User: What is the target, and where does the antibody sit on it?

Reply: It is a cyclic-phosphate processing Receiver domain-containing protein from Gammaproteobacteria. The modelled site is mostly helical, with adjoining loops and strands, and mixes charged and hydrophobic side chains. Every effect on binding here comes from computed structures and a calculated assessment of the interface, not from experiment.

User: Here is the target: MQVYLDDERATPEGWVRVYWPDEAIALLQTGEVTRISLDHDLGDDARGTGYDVIVWIEEAVIARGFRPPQIAVHSANPAARLRMQAGIEAIARAWADRANRAG

And the starting antibody Fv: VH: QVQLVQSGAEVKKPGASVKVSCKASGYTFTDSRIHWVRQAPGQGLEWIGYILVEVSLTYYNQKFKNRVTMTRDTSTSTAYMELSRLRSEDTAVYYCARKPVGKQKPGESRVIWGQGTTLTVSS VL: DIQMTQSPSSLSASVGDRVTITCKASQSVTLRVNNYLNWYQQKPGKAPKLLIYAASSLESGVPSRFSGSGSGTDFTLTISPVQAEDFATYYCQQSLYYPATFGAGTKLELK

Modelled complex:
């Protein structure tokens, strides 16, 4: 399943649309998400941003050995893109480190 | 007006099944997630699961695994929850709930509840 | 599953009082700066009504005498001053990890 987190942009063909971080996290918890693409700004910061999804994935990898999906960022916010990309790299490192320790 | 209207009260015997309906109006049904929550008499709220309407993807509380099925009919804008192998402990009010999608308009509720469906399971 | 422990289970108050209800999660329901903790009010025979989302954000149409605070595992709902229409049961709910879970509820009764 391919998941698209965005509050405004048209959903790519074949992707499942969600609007809020908790909705994306609910789908991730099914284990059926293979790819996720994240906007950052969702129109209500009290309800969270796309960065919350990255934070959740990292914690899930570290604490529970969650296999992360392929993660992309489609935010137009340049500072958010940089922070989110750094988070994606941290997830990849955490996953690699966990795999090395499973032996 | 966004509304969720649930089917009427049910009386069932242990071992039977029940199917509760939740008809949505006033929004695009496929752009939502329908949650189901129950409340036994004099007790608190218990989350049963949800269905992502667009693709019929479900997530169930493991407590109800193998007894609950959530479905929907997009042609009638109706979500369903079926609970099988009923026990007296399943006696409760069953609610459907939906969160509006997209940006919240001023004054718009972040969650819309159905009125509840009372299920009584007794011999 | 994340357990949500509310206290007290019931409390009595008079109109005009300040009341505080607490909710403790068995593990953090905070991601970075965002709290995935909601407060609901329920009156007998009615569906629950959302009061507070994201721990401290007031739902539209909810009076400002309701407020929420906290982060991580410890959260508080405060009603000040209590009004006659506030006698009800209050539930916290976390929505970060599935299954979504509710506290057992706090019944606020007229003294």
């Amino acid at each position: 399943m391919q998941v698209y987190l965005d509050d405004e942009r048209a959903t790519p063909e074949g992707w499942v649309r969600v609007y809020w971080p908790d909705e994306a996290i609910a789908l991730l918890q099914t284990g059926e998400v293979t790819r996720i693409s994240l906007d950052h700004d969702l129109g209500d910061d009290a309800r969270g941003t796309g960065y919350d999804v990255i934070v959740w994935i990292e914690e899930a990898v570290i604490a529970r050995g969650f296999r992360p999906p392929q993660i992309a960022v489609h935010s137009a916010n340049p500072a958010a893109r940089l922070r989110m990309q750094a988070g994606i790299e941290a997830i990849a490192r955490a996953w690699a480190d966990r795999a090395n320790r499973a032996g | 007006q966004v509304q969720l209207v649930q089917s009427g009260a049910e009386v069932k015997k242990p071992g039977a099944s029940v199917k509760v309906s939740c008809k949505a109006s006033g929004y695009t049904f496929t752009d939502s997630r329908i949650h189901w929550v129950r409340q036994a008499p004099g007790q608190g709220l218990e989350w049963i699961g949800y269905i992502l309407v667009e693709v019929s993807l479900t997530y169930y509380n493991q407590k109800f695994k193998n007894r609950v099925t959530m479905t929907r009919d997009t042609s009638t804008s109706t979500a369903y929850m079926e609970l099988s192998r009923l026990r007296s402990e399943d006696t409760a009010v069953y609610y459907c709930a939906r969160k509006p999608v997209g940006k919240q308009k001023p004054g718009e509720s972040r969650v819309i509840w159905g009125q509840g469906t009372t299920l009584t399971v007794s011999s | 599953d994340i357990q949500m422990t509310q206290s007290p289970s019931s409390l009595s108050a008079s109109v005009g009082d300040r009341v505080t209800i607490t909710c403790k999660a068995s593990q953090s329901v905070t991601l970075r700066v965002n709290n995935y903790l909601n407060w609901y009010q329920q009156k007998p025979g009615k569906a629950p009504k959302l009061l507070i989302y994201a721990a401290s954000s007031l739902e539209s149409g909810v009076p400002s005498r309701f407020s929420g605070s906290g982060s991580g595992t410890d959260f508080t709902l405060t009603i000040s001053p209590v009004q006659a229409e506030d006698f009800a049961t209050y539930y916290c709910q976390q929505s970060l990890y599935y299954p979504a879970t509710f506290g057992a509820g706090t019944k606020l009764e007229l003294k």

Numbering is sequential along each chain. Antibody residues are marked heavy or light, and unmarked residues are the target's. Each trial modifies the incumbent, the best design so far, and is compared with it. What does light Y98F do?

Reply: This CDR-L3 tyrosine rests against target A26 and Q29, and its backbone hydrogen-bonds to Q29. The swap is predicted to stabilize the complex and is carried forward. Phenylalanine keeps those contacts, while light R32 gains packing with V55. The ring probably suits this spot without needing a hydroxyl.

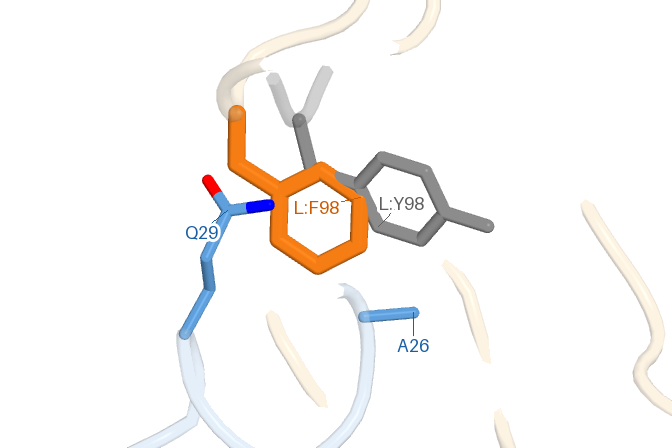
Light Y98F beside A26 and Q29, with the old side chain gray, the new one orange and target residues blue. Each close-up shows one of several predicted models, with close polar atoms joined by dashes; the description keeps to bonds found in a majority of the models.

User: And light F98Q?

Reply: This replaces the ring lying against A26 and Q29. It is predicted to destabilize the complex greatly, leaving no reliable pose. Flexible, polar glutamine probably cannot reproduce the aromatic packing.

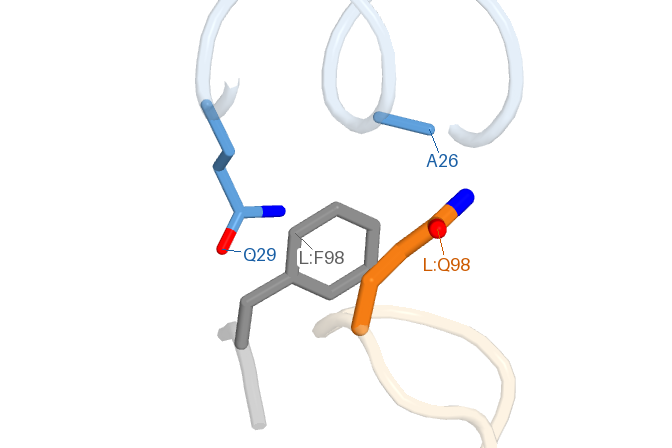
Light F98Q with target A26 and Q29.

User: What about light S57G?

Reply: The serine, in CDR-L2, only grazes A46. Predicted stability is about the same, so the incumbent stays. Glycine makes no lasting contact, suggesting that the serine's touch contributes little.

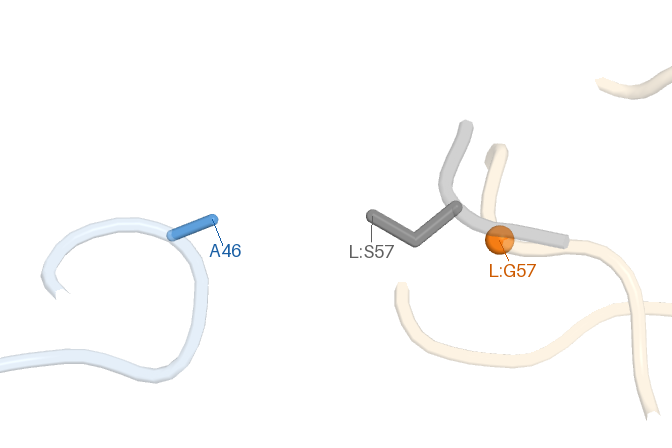
Light S57G near target A46.

User: How does heavy V101A + light Y97V fare?

Reply: Heavy V101 in CDR-H3 lies against Y19. Light Y97 in CDR-L3 contacts W56 and R64 and hydrogen-bonds to E59. The pair is predicted to leave stability essentially unchanged and is not kept. Alanine just brushes Y19, as valine does Q29 and W56. The contacts do not explain why these losses cost so little.

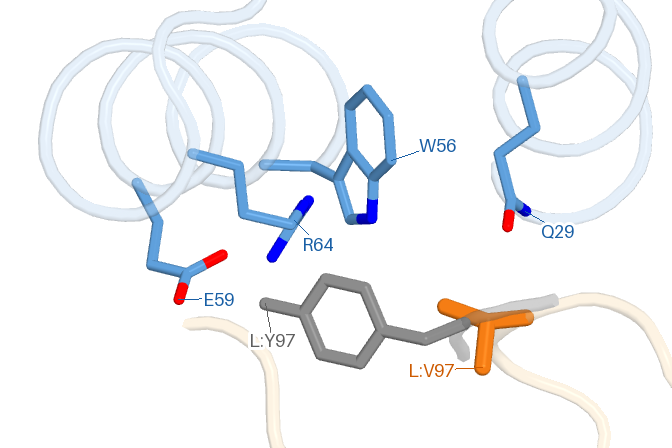
Light Y97V among target Q29, W56, E59 and R64.

User: And heavy V55M + heavy V101L?

Reply: Heavy V55 in CDR-H2 scarcely reaches M1 and V16, while heavy V101 meets Y19. No appreciable change in stability is predicted. Methionine settles against M1 and V16, and leucine shifts to E23. Heavy L52 loses L27, and light N34 moves its hydrogen bond from D52 to the A46 backbone. Gains and losses may cancel.

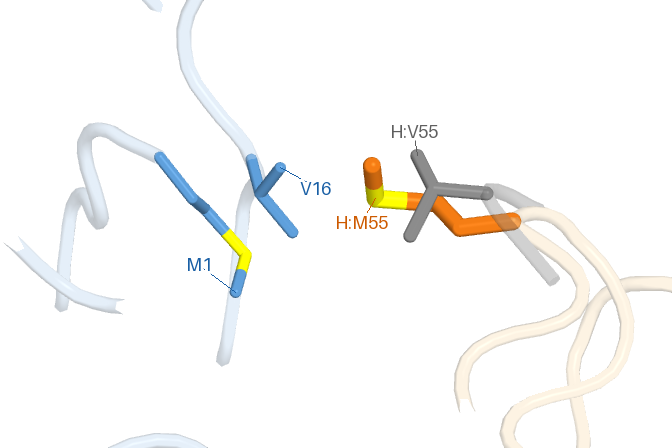
Heavy V55M beside target M1 and V16.

User: What happens with light N34Y + light F98S?

Reply: Light N34 in CDR-L1 touches and hydrogen-bonds to D52, and light F98 covers A26 and Q29. Together the swaps are predicted to destabilize the complex severely. No dependable pose emerges. Losing the phenylalanine is a plausible cause, given the glutamine result, but the new tyrosine may contribute.

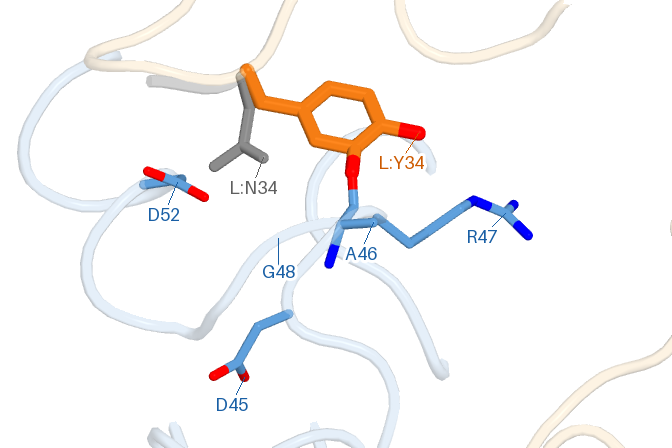
Light N34Y near target D45, A46, R47 and D52.

User: What about heavy Y50M + light L31R?

Reply: Heavy Y50 in CDR-H2 leans on A26 and hydrogen-bonds to its backbone. Light L31 in CDR-L1 nestles against D52, V55 and W56. This trial is predicted to destabilize the complex. Methionine only skims A26 and T30, while arginine turns to a salt bridge with E59. Light Q27 gains a hydrogen bond to R64, and light R32 loses V55. The new polar contacts apparently cannot repay the lost packing and backbone bond.

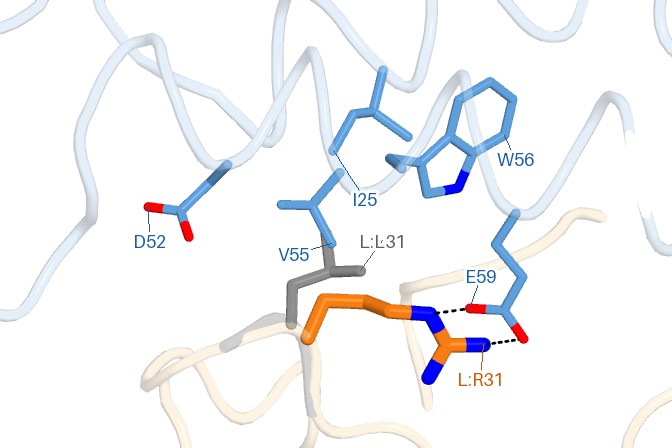
Light L31R with target D52, V55, W56 and E59.

User: And heavy R33I + heavy P106R?

Reply: Heavy R33 in CDR-H1 lies along E23 and forms a salt bridge with it. Heavy P106 in CDR-H3 has no persistent target contact. The swaps are predicted to destabilize the complex sharply. With no trustworthy pose, the cause is unclear: branched isoleucine may fit poorly, or removing proline may loosen the loop.

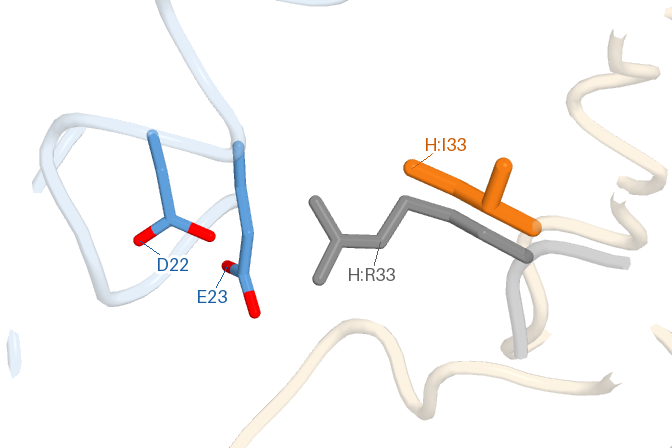
Heavy R33I beside target D22 and E23.

User: How about heavy R33K + heavy Y59W?

Reply: The arginine pairs with E23, and heavy Y59 in CDR-H2 rests on Q29 and T30. Strong destabilization is predicted, again without a reliable pose. Keeping the positive charge is not enough here, though the bulkier tryptophan could equally be responsible.

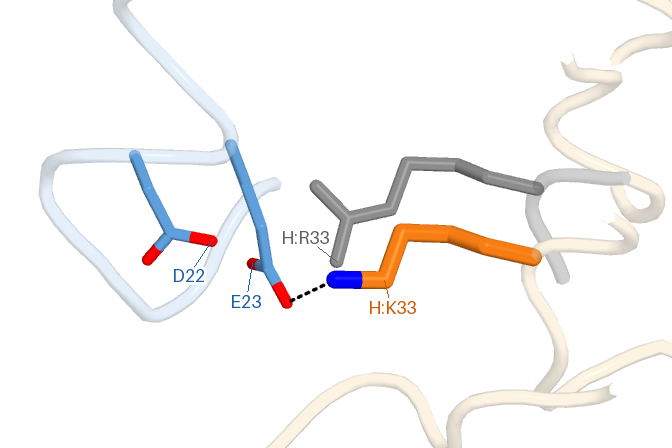
Heavy R33K beside target D22 and E23.

User: What does heavy K103F + light F98S do?

Reply: In the incumbent, heavy K103 in CDR-H3 lightly touches D7, E8 and Y19, while light F98 sits on A26 and Q29. The pair is predicted to destabilize the complex greatly, and the pose is uncertain. This fits a need for the light-chain ring, although neither swap is isolated.

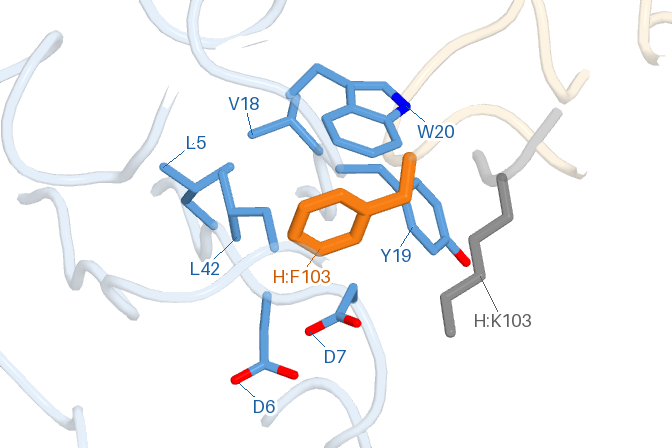
Heavy K103F laid onto the earlier design's pose, near target D7, V18, Y19 and W20.

User: And heavy K103D?

Reply: The same lysine grazes D7, E8 and Y19. Reversing its charge is predicted to make little difference to stability. Aspartate hydrogen-bonds to W20, and light N34 trades its bond with D52 for one to the A46 backbone. A positive charge seems dispensable here.

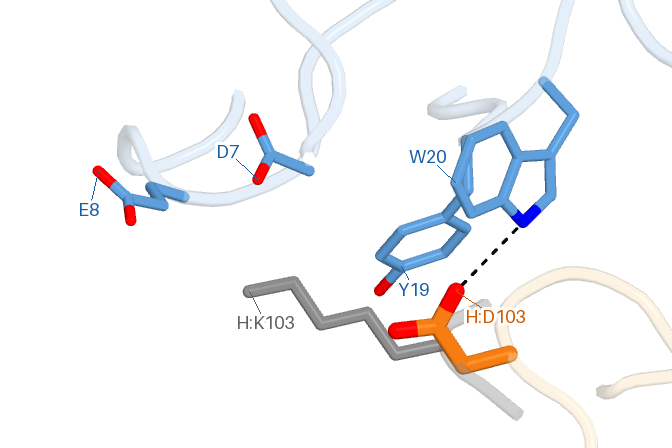
Heavy K103D with target D7, E8, Y19 and W20.

User: What about heavy R33S + heavy G102L?

Reply: Heavy R33 bridges to E23, and the backbone of heavy G102 in CDR-H3 hydrogen-bonds to W20. Predicted stability holds level, so the incumbent remains. Serine hardly reaches E23, and leucine lies against R17. Heavy V101 gains E23 packing and a backbone-to-backbone hydrogen bond with Y19, while light Y53 bonds to D44. These may offset the lost interactions.

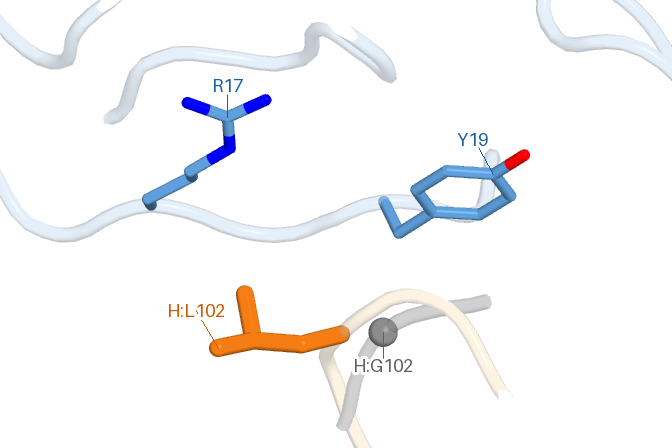
Heavy G102L near target R17 and Y19.

User: How does heavy R33F + light Y53W fare?

Reply: The arginine pairs with E23, while light Y53, a framework residue, brushes D44 and R47. This combination is predicted to stabilize the complex greatly and becomes the incumbent. Phenylalanine spreads across E23, A26 and L27, tryptophan lies against A46 and R47, and heavy L57 gains L27. Broader aromatic packing probably outweighs the salt bridge, but neither swap can take the credit alone.

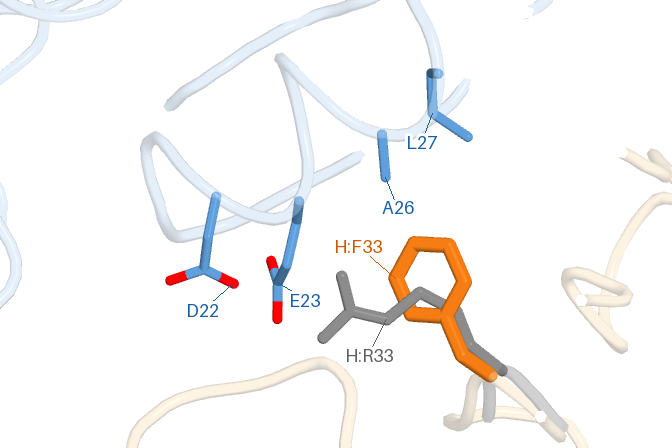
Heavy R33F with target D22, E23, A26 and L27.

User: And heavy L57F + heavy V101A?

Reply: Heavy L57 in CDR-H2 contacts M1, L27 and T30, and heavy V101 contacts Y19. A large destabilization is predicted. Both positions keep their partners, and the new ring adds E32. Heavy K99 gains a salt bridge to D22, and light Y36 a hydrogen bond to D52. However, heavy F33 exchanges A26 for V18, heavy Y59 loses Q29, and light L96 loses its backbone bond to W56. The larger ring may push its neighbours out of place.

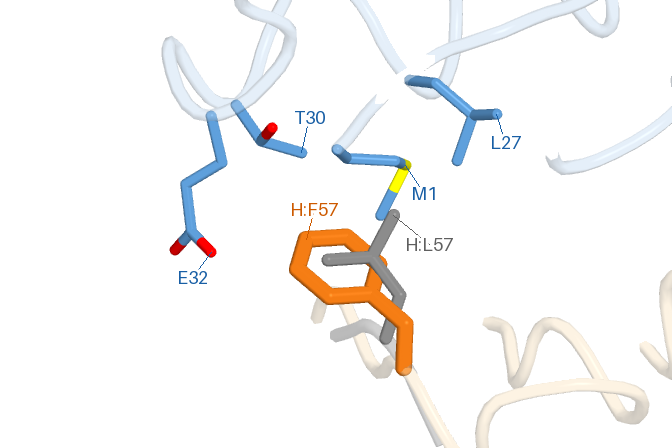
Heavy L57F among target M1, L27, T30 and E32.

User: What happens with heavy Y50I + light F98H?

Reply: Heavy Y50 touches A26 and bonds to its backbone, while light F98 meets A26 and Q29. These swaps are predicted to destabilize the complex. Histidine preserves the phenylalanine's contacts, but isoleucine only grazes A26, and heavy L57 loses L27. Heavy G102 gains a backbone bond to E23, and light R32 packs against D52. The missing tyrosine or histidine's greater polarity could explain the cost.

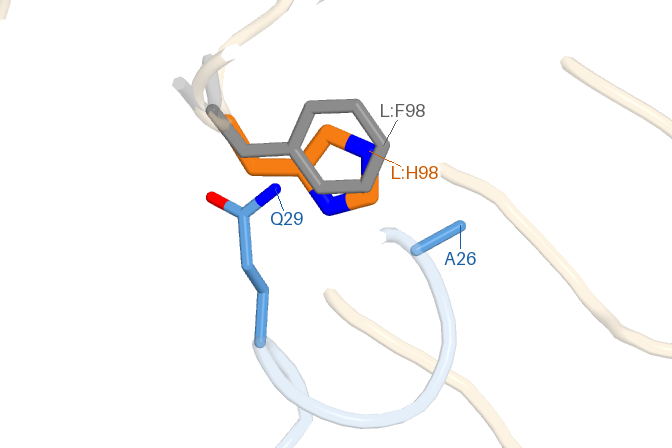
Light F98H beside target A26 and Q29.

User: What about heavy R110K + light R32S?

Reply: Heavy R110 in CDR-H3 presses against R47, a like charge. Light R32 in CDR-L1 contacts Y51 and forms a salt bridge with D52. The pair is predicted to stabilize the complex and is carried forward. Lysine still abuts R47, and serine still meets Y51. Heavy L57 loses L27, but heavy Q104 hydrogen-bonds to R47, while D52 gains packing from light N34 and a hydrogen bond from light Y36. The smaller side chains may let these neighbours settle in.

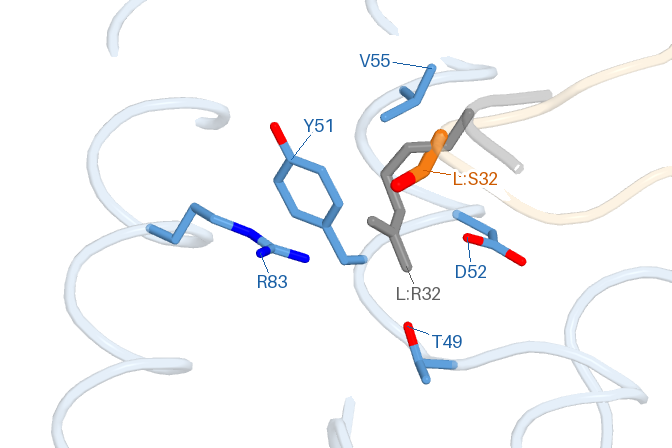
Light R32S near target Y51, D52 and V55.

User: And heavy K99R + heavy P100R?

Reply: In CDR-H3, the lysine forms a salt bridge with D22 and the proline skims E23. The complex is predicted to be about as stable as before. Heavy R99 keeps the bridge but approaches positive R47, and heavy R100 still only skims E23. Heavy Q104 gains a bond to D44, while heavy V101 loses E23 and light W53 loses A46. The added charge seems to find no useful partner.

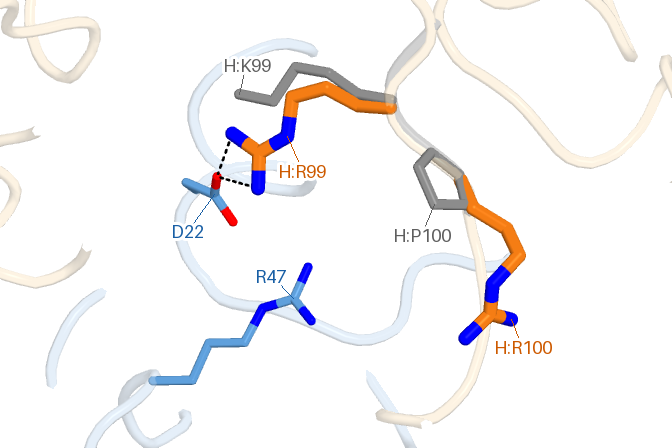
Heavy K99R + heavy P100R with target D22 and R47.

User: What does heavy G102M do?

Reply: The glycine's backbone hydrogen-bonds to W20. This swap is predicted to destabilize the complex severely. Methionine contacts R17 instead, while heavy V101 loses E23, heavy Q104 its bond to R47, and light W53 its contact with A46. A displaced loop is plausible. Leucine here is tolerated alongside heavy R33S, where other contacts appear, so the cost probably depends on the surroundings.

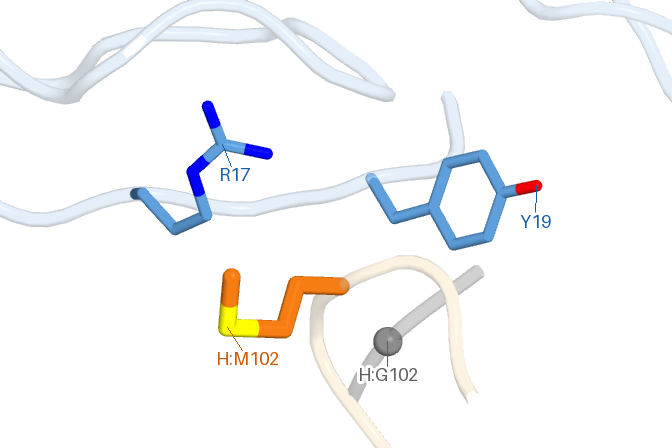
Heavy G102M near target R17 and Y19.

User: Which design is best overall?

Reply: The one carrying heavy R33F + heavy R110K + light R32S + light Y53W + light Y98F. Its complex is confidently modelled and predicted to be far more stable than the starting one.

Its sequence is: VH: QVQLVQSGAEVKKPGASVKVSCKASGYTFTDSFIHWVRQAPGQGLEWIGYILVEVSLTYYNQKFKNRVTMTRDTSTSTAYMELSRLRSEDTAVYYCARKPVGKQKPGESKVIWGQGTTLTVSS VL: DIQMTQSPSSLSASVGDRVTITCKASQSVTLSVNNYLNWYQQKPGKAPKLLIWAASSLESGVPSRFSGSGSGTDFTLTISPVQAEDFATYYCQQSLYFPATFGAGTKLELK

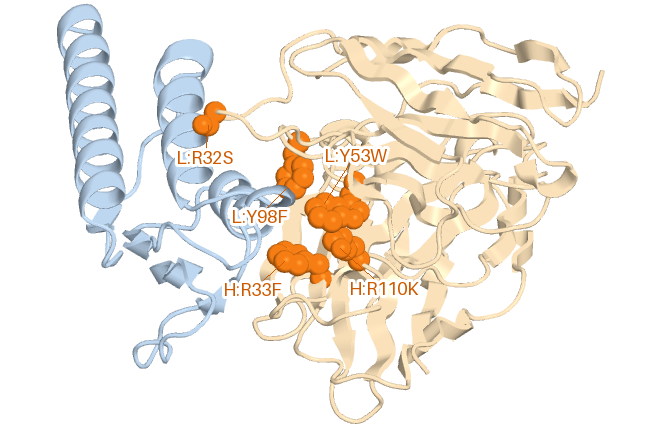
The whole final complex, with the target pale blue, the antibody pale orange and side chains that differ from the start as orange spheres.

User: What does this target want from a binder?

Reply: The predictions favor aromatic packing along the target helix bearing E23, A26, L27 and Q29. That means phenylalanines at heavy 33 and light 98, and a tyrosine at heavy 50 that bonds to the A26 backbone, flanked by heavy L52, heavy L57 and heavy Y59. They also favor tryptophan at light 53 against A46 and R47, judged together with heavy F33.

In the best model, light L31 covers V55 and W56, light N34 and light Y36 hydrogen-bond to D52, and heavy K99 pairs with D22. Serine at light 32 and lysine at heavy 110 are jointly preferred over arginines, and glycine at heavy 102 preserves the backbone bond to W20.

The predictions argue against non-aromatic polar residues at light 98 and methionine at heavy 102. Paired swaps also caution against replacing heavy Y50 or enlarging heavy L57. A new salt bridge is no guarantee of predicted stability when the surrounding packing suffers.